# Mutating a minibinder for a Piscirickettsia protease family protein

The target is an ATP-dependent zinc protease family protein from Piscirickettsia.

Target sequence: MKQRTTKNVIITSLLIMLPLLNSANSIIGAVEHTKIPFIDESIRTRIDSGAKIGAISGFDLDIFNKSGKDYISFTFESPKGHIRHRFTLPIARYIHIKERRTQGSEQNKLAKRPVIVLPVCVGHTVKKVELSILDRRNFMYPILLGRDAIIKFNRLIDPAQRFITKPTCQESELTQ

Starting minibinder: QKLNLSYSEARALWRLVQEARRQNREARERARAAGRSPSSASGGSPFSDDQLMAIMDLLSPYDLDEQ

A model of the two together, with the target as the first chain:
Amino acid sequence: MKQRTTKNVIITSLLIMLPLLNSANSIIGAVEHTKIPFIDESIRTRIDSGAKIGAISGFDLDIFNKSGKDYISFTFESPKGHIRHRFTLPIARYIHIKERRTQGSEQNKLAKRPVIVLPVCVGHTVKKVELSILDRRNFMYPILLGRDAIIKFNRLIDPAQRFITKPTCQESELTQ
Amino acid sequence: QKLNLSYSEARALWRLVQEARRQNREARERARAAGRSPSSASGGSPFSDDQLMAIMDLLSPYDLDEQ
């Protein structure tokens, strides 16, 4: 009884199964730890599939034009409050948020918010994502990742899980 | 869920936590204005930011972070 065909089937089956093991890291919770450039502290981040565009906490906003392009400067304070970084980034676009309290008057006041692009580390992966800027220092989550960002990370959301990933990206990956 | 609190009790605790965090933030601002490290700040709340973050982690399932 010769087993050469049997060995080839076993080897082929093992090779097919290797890609399945890699897909086991595709799950992300309802909230996770992330990292961003220049902040050496993990940031509690809400995975917010209910919003198209996420947000980052920022204060002392300064919008200015340089060489025909709009820029925004803002300060991010780390969760423990000991680290600050002043970001200066081009405004990628503006989004309009309709105020919802007006009825019977002709006033639909639109809030116009700048959107920037920032590298964000989730697990071992860095993606450049769009974020609006709001002062979120009084909130639990300094960062919200919306649907557009979630799609870039290509992760499945399990709303019953929390903090099942750790941001392991190197700073060099965040600053390129 | 780790805590046996009603939603209204969790929201009240959450507000107290955020007020304590605000006090700690103001203490850090005073240290910076005085040219000192924010890690040397004094006169904040009785709770460290680490303690407040631990409480916020316990409150996380209540989804209190509304905007």

Every structure and effect on binding described here is computed rather than measured.

## Asp57 to Ile

For the Asp57 to Ile variant, predicted affinity falls relative to the starting design. Asp57, in the binder's second helix, forms a salt bridge with target Arg44. Ile rests against target Arg44 and Met140 but cannot pair with a charge, and the bridge from binder Asp50 to target Lys80 disappears too. The new packing apparently fails to cover these losses.

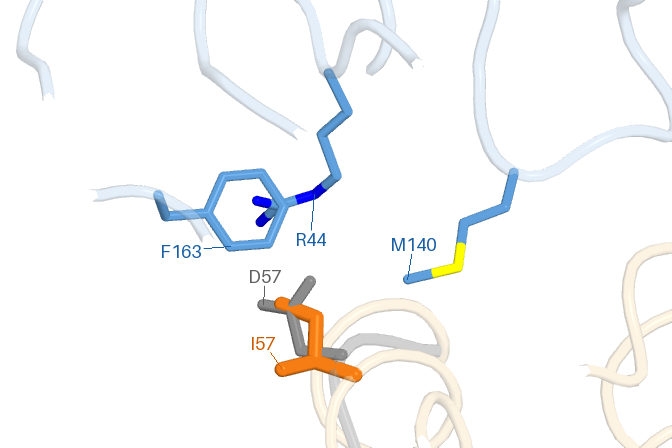
Asp57 to Ile, with the old side chain gray, the new one orange, and target Arg44, Met140 and Phe163 blue. Each close-up shows one of several predicted models, with close polar atoms joined by dashes; some don't hold up in repeat predictions, and the text doesn't count them.

## Asp63 to Glu

The Asp63 to Glu variant is predicted to bind about as strongly as the start. In the binder's tail, Asp63 pairs with target Arg46, while the longer Glu finds no lasting partner. That salt bridge seems to contribute little, and Asp stays.

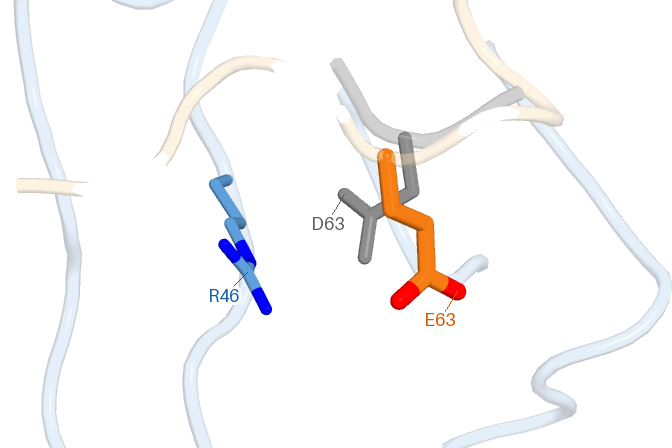
Asp63 to Glu, with target Arg46.

## Glu29 to His

Our model suggests that Glu29 to His has little effect on recognition of the target. This first-helix Glu bridges to target Arg84 but also lies near the negative target Glu77. His engages neither steadily, so losing an attraction and a repulsion may roughly cancel out. Glu stays.

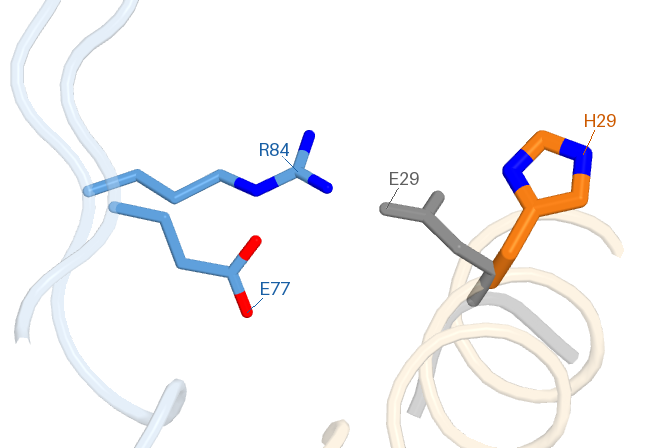
Glu29 to His, with target Glu77 and Arg84.

## Trp14 to Leu

With Trp14 to Leu, predicted affinity rises, and this design becomes the running best. Both side chains reach from the first helix to target Met140, so a smaller hydrophobic residue appears sufficient. Elsewhere, binder Pro61 meets target Arg162, while binder Asp65 loses interactions with target Arg136, Phe139 and Met140. These mixed changes do not clearly explain the gain.

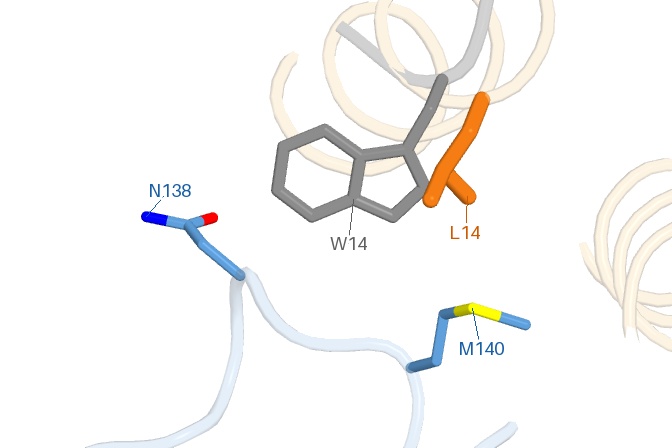
Trp14 to Leu, with target Asn138 and Met140.

## Ser39 to Glu

The Ser39 to Glu variant is expected to bind about as strongly as the running best. Ser39, in the loop between the binder's helices, only grazes target His82. The longer Glu settles against it without evident benefit and is not kept.

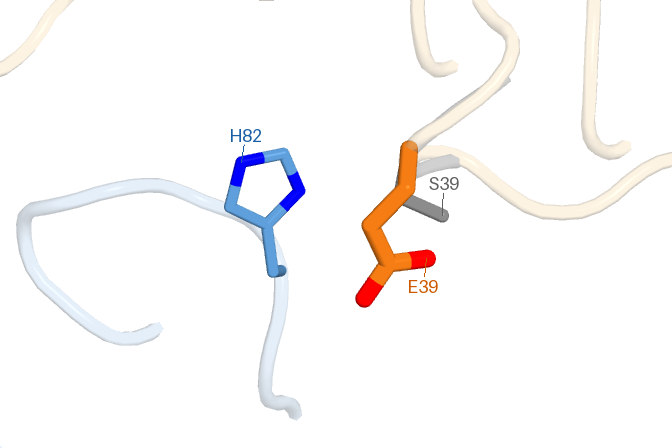
Ser39 to Glu, with target His82.

## Glu66 to Asp

Our model suggests that Glu66 to Asp leaves recognition essentially unchanged. From the binder's tail, either residue lies against target Phe139 and Met140 and hydrogen-bonds to the latter's backbone. The shorter acid seems to do the same job, and Glu stays.

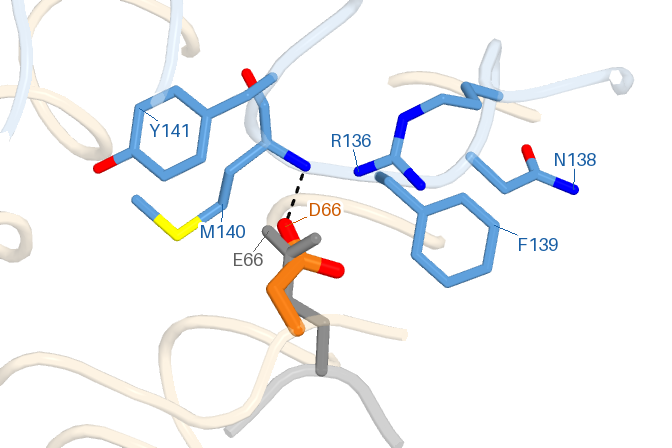
Glu66 to Asp, with target residues including Phe139 and Met140.

## Met53 to Leu

For the Met53 to Leu variant, computed affinity rises, making it the new running best. In the second helix, Met53 touches target Pro79 and Lys80. Leu keeps both contacts and adds target Arg44, so its branched, less flexible side chain may fit better. Target Glu77 also switches its salt bridge from binder Arg28 to binder Arg32, which could contribute.

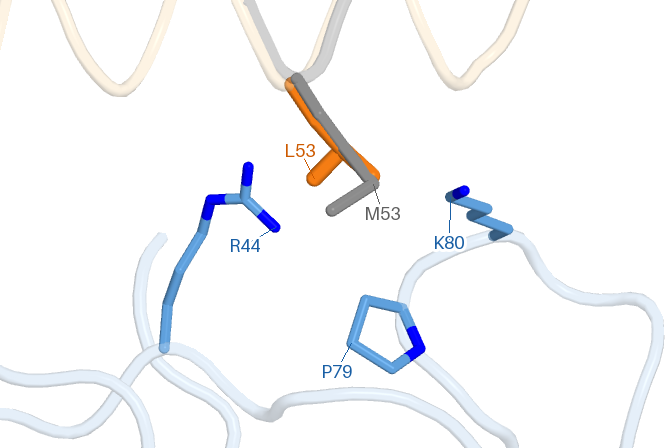
Met53 to Leu, with target Arg44, Pro79 and Lys80.

## Ser39 to Glu, with Leu53 in place

On this updated binder, the Ser39 to Glu variant is predicted to bind about as strongly as the running best. Glu again makes fuller contact with target His82 than Ser does, with no clear reward. Ser stays.

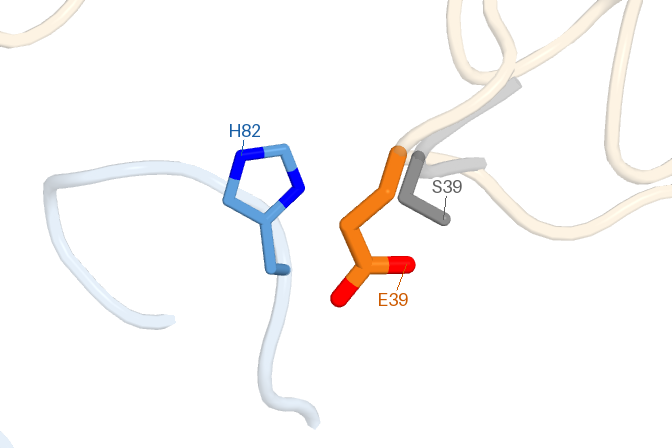
Ser39 to Glu, shown alongside target His82.

## Arg32 to Ile

Our model suggests that Arg32 to Ile hinders recognition of the target. From the first helix, Arg32 bridges to target Glu77, hydrogen-bonds to the backbone of target Gly81, and leans on target Arg84 despite their shared charge. Ile merely brushes Arg84. Binder Arg28 takes over the Glu77 bridge, but that apparently cannot replace everything Arg32 provides.

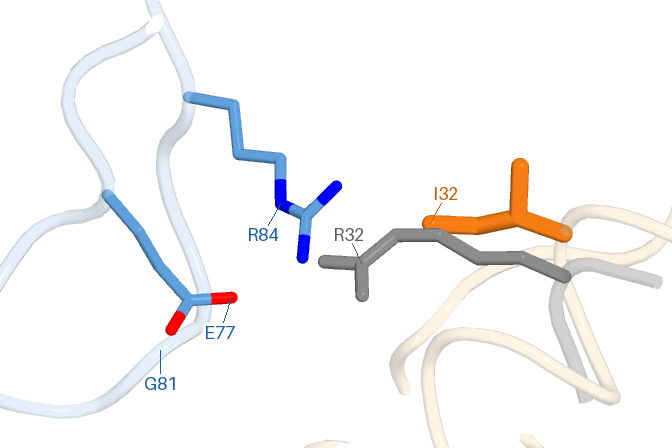
Arg32 to Ile, with target Glu77, Gly81 and Arg84.

## Pro38 to Trp

With Pro38 to Trp, predicted affinity falls relative to the running best. Either loop residue only skims target His82, so the large ring adds no real packing. The bridge to target Glu77 moves from binder Arg32 back to Arg28. Proline may help shape the loop, though the direct contacts leave the cause open.

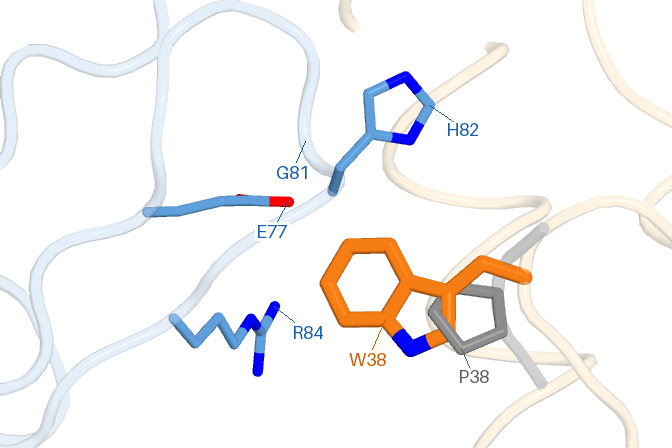
Pro38 to Trp, with target Glu77, Gly81, His82 and Arg84.

## Arg28 to Thr

The Arg28 to Thr variant is expected to bind far less strongly. Arg28, in the first helix, lies against target Gly81 and hydrogen-bonds to its backbone, whereas Thr scarcely reaches it. Glycine leaves the backbone accessible, and a long hydrogen-bond donor seems well suited to that opening.

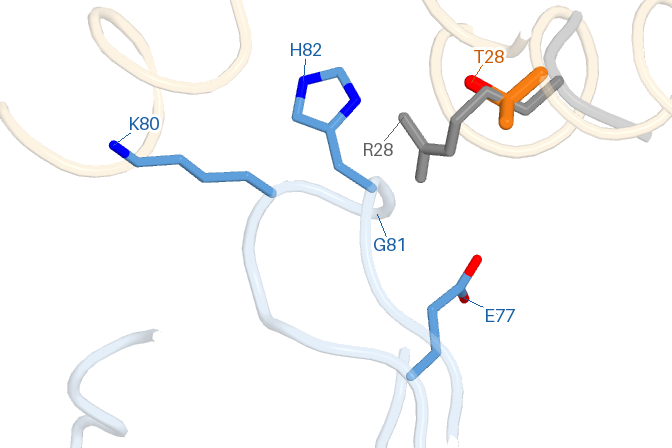
Arg28 to Thr, with target Glu77, Lys80, Gly81 and His82.

## Arg25 to Asn

Our model suggests that Arg25 to Asn impairs recognition. Both first-helix residues hydrogen-bond to target Asn138 and the backbone of target Arg137. Asn removes a positive charge near Arg137 but also gives up packing against it. Neighboring contacts shift, and binder Arg28 loses its hydrogen bond to target Gly81. These losses may outweigh any relief from repulsion.

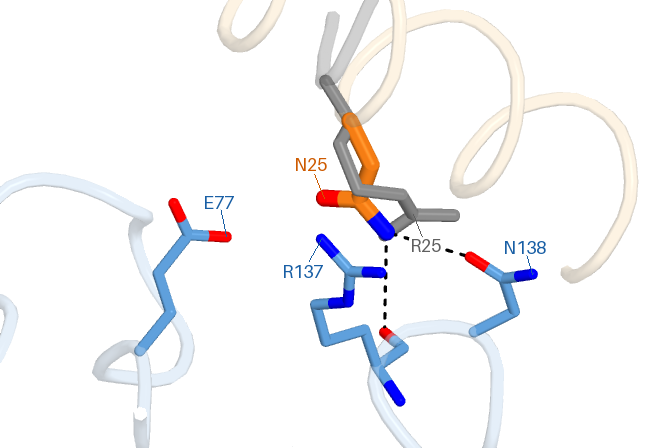
Arg25 to Asn, with target Glu77, Arg137 and Asn138.

## Glu66 to Asp, with Leu53 in place

For Glu66 to Asp on the current binder, predicted affinity stays about level. Glu66 now bridges to target Arg136 as well as engaging target Phe139 and Met140, while Asp only grazes the latter two. Shedding these interactions at so little cost suggests that this tail position matters little. Glu stays.

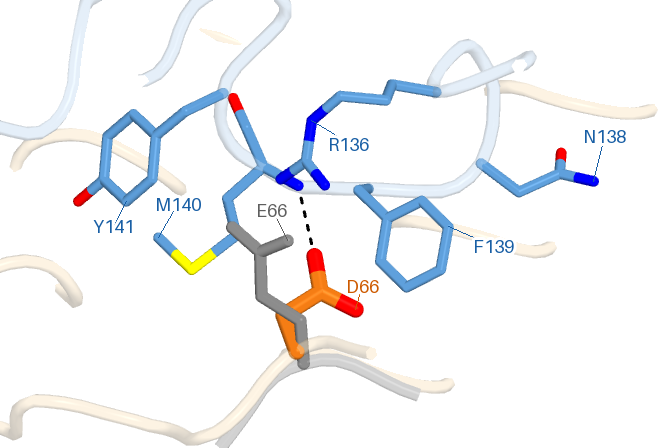
Glu66 to Asp, with target residues including Arg136, Phe139 and Met140.

## Asp57 to Met

The Asp57 to Met variant is predicted to bind far less strongly than the running best. Met preserves this second-helix position's contact with target Phe163 but loses both the packing and the salt bridge with target Arg44. Ile also gives up that bridge, so both designs point to a need for negative charge here.

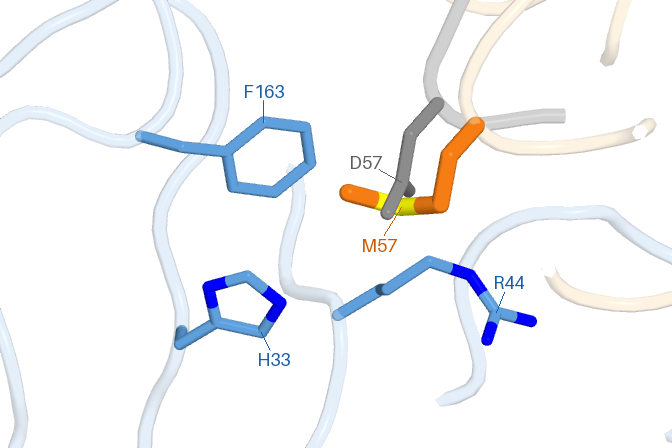
Asp57 to Met, with target His33, Arg44 and Phe163.

## Pro61 to Ala

Our model suggests that Pro61 to Ala enhances recognition of the target, and the mutation is kept. Both residues touch target Arg162 from late in the second helix. With Ala, backbone hydrogen bonds appear between binder Leu53 and target Arg44, and between binder Asp57 and target Arg162. Packing against Arg44 passes from those two binder residues to Met56. Proline constrains the backbone and lacks an amide hydrogen, so Ala may let the helix settle more favorably.

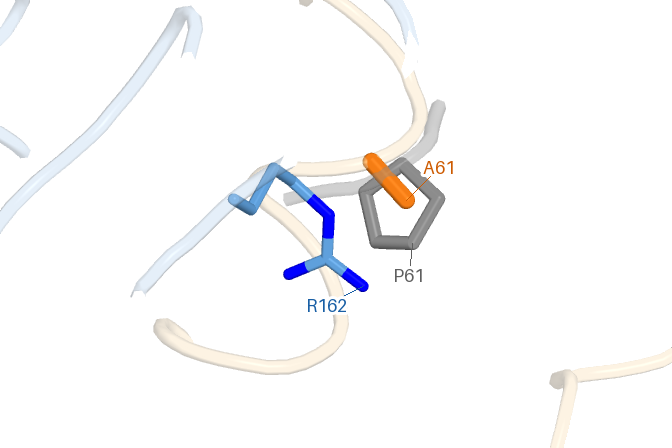
Pro61 to Ala, with target Arg162.

## Trp14 to Leu, Met53 to Leu and Pro61 to Ala together

The best design overall carries these three mutations. It is predicted to bind far more strongly than the start, and its interface is modelled with confidence.

Final sequence: QKLNLSYSEARALLRLVQEARRQNREARERARAAGRSPSSASGGSPFSDDQLLAIMDLLSAYDLDEQ

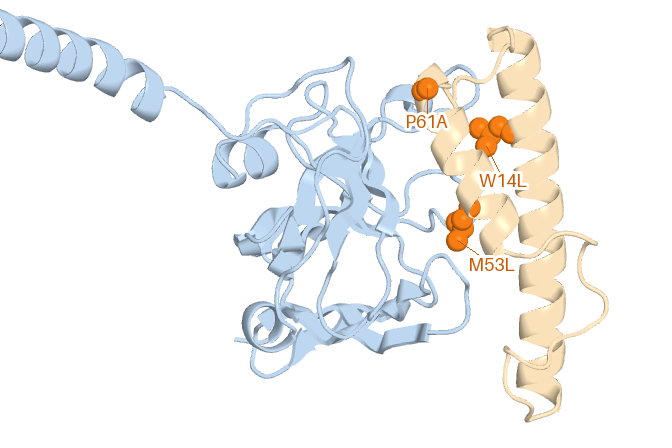
The final complex, with the target pale blue, the binder pale orange, and side chains that differ from the start as orange spheres.

## What this target wants from a binder

The predictions favor arginines along the binder's first helix at positions 25, 28 and 32, where their length lets them both pack against the target and hydrogen-bond to its backbone at Arg137 or Gly81. On the second helix, they favor Asp57 opposite target Arg44.

Around these polar anchors, they favor modest nonpolar side chains: Leu14 against target Met140, Leu53 against target Pro79 and Lys80, and helix-friendly Ala61 beside target Arg162. Binder positions 29, 39, 63 and 66 tolerate the substitutions tried, so a contact gained or lost does not always matter.

The predictions argue most strongly against shortening binder Arg28 to Thr or trading Asp57 for Met. Ile at 57, shorter residues at 25 or 32, and Trp in place of Pro38 are also best avoided.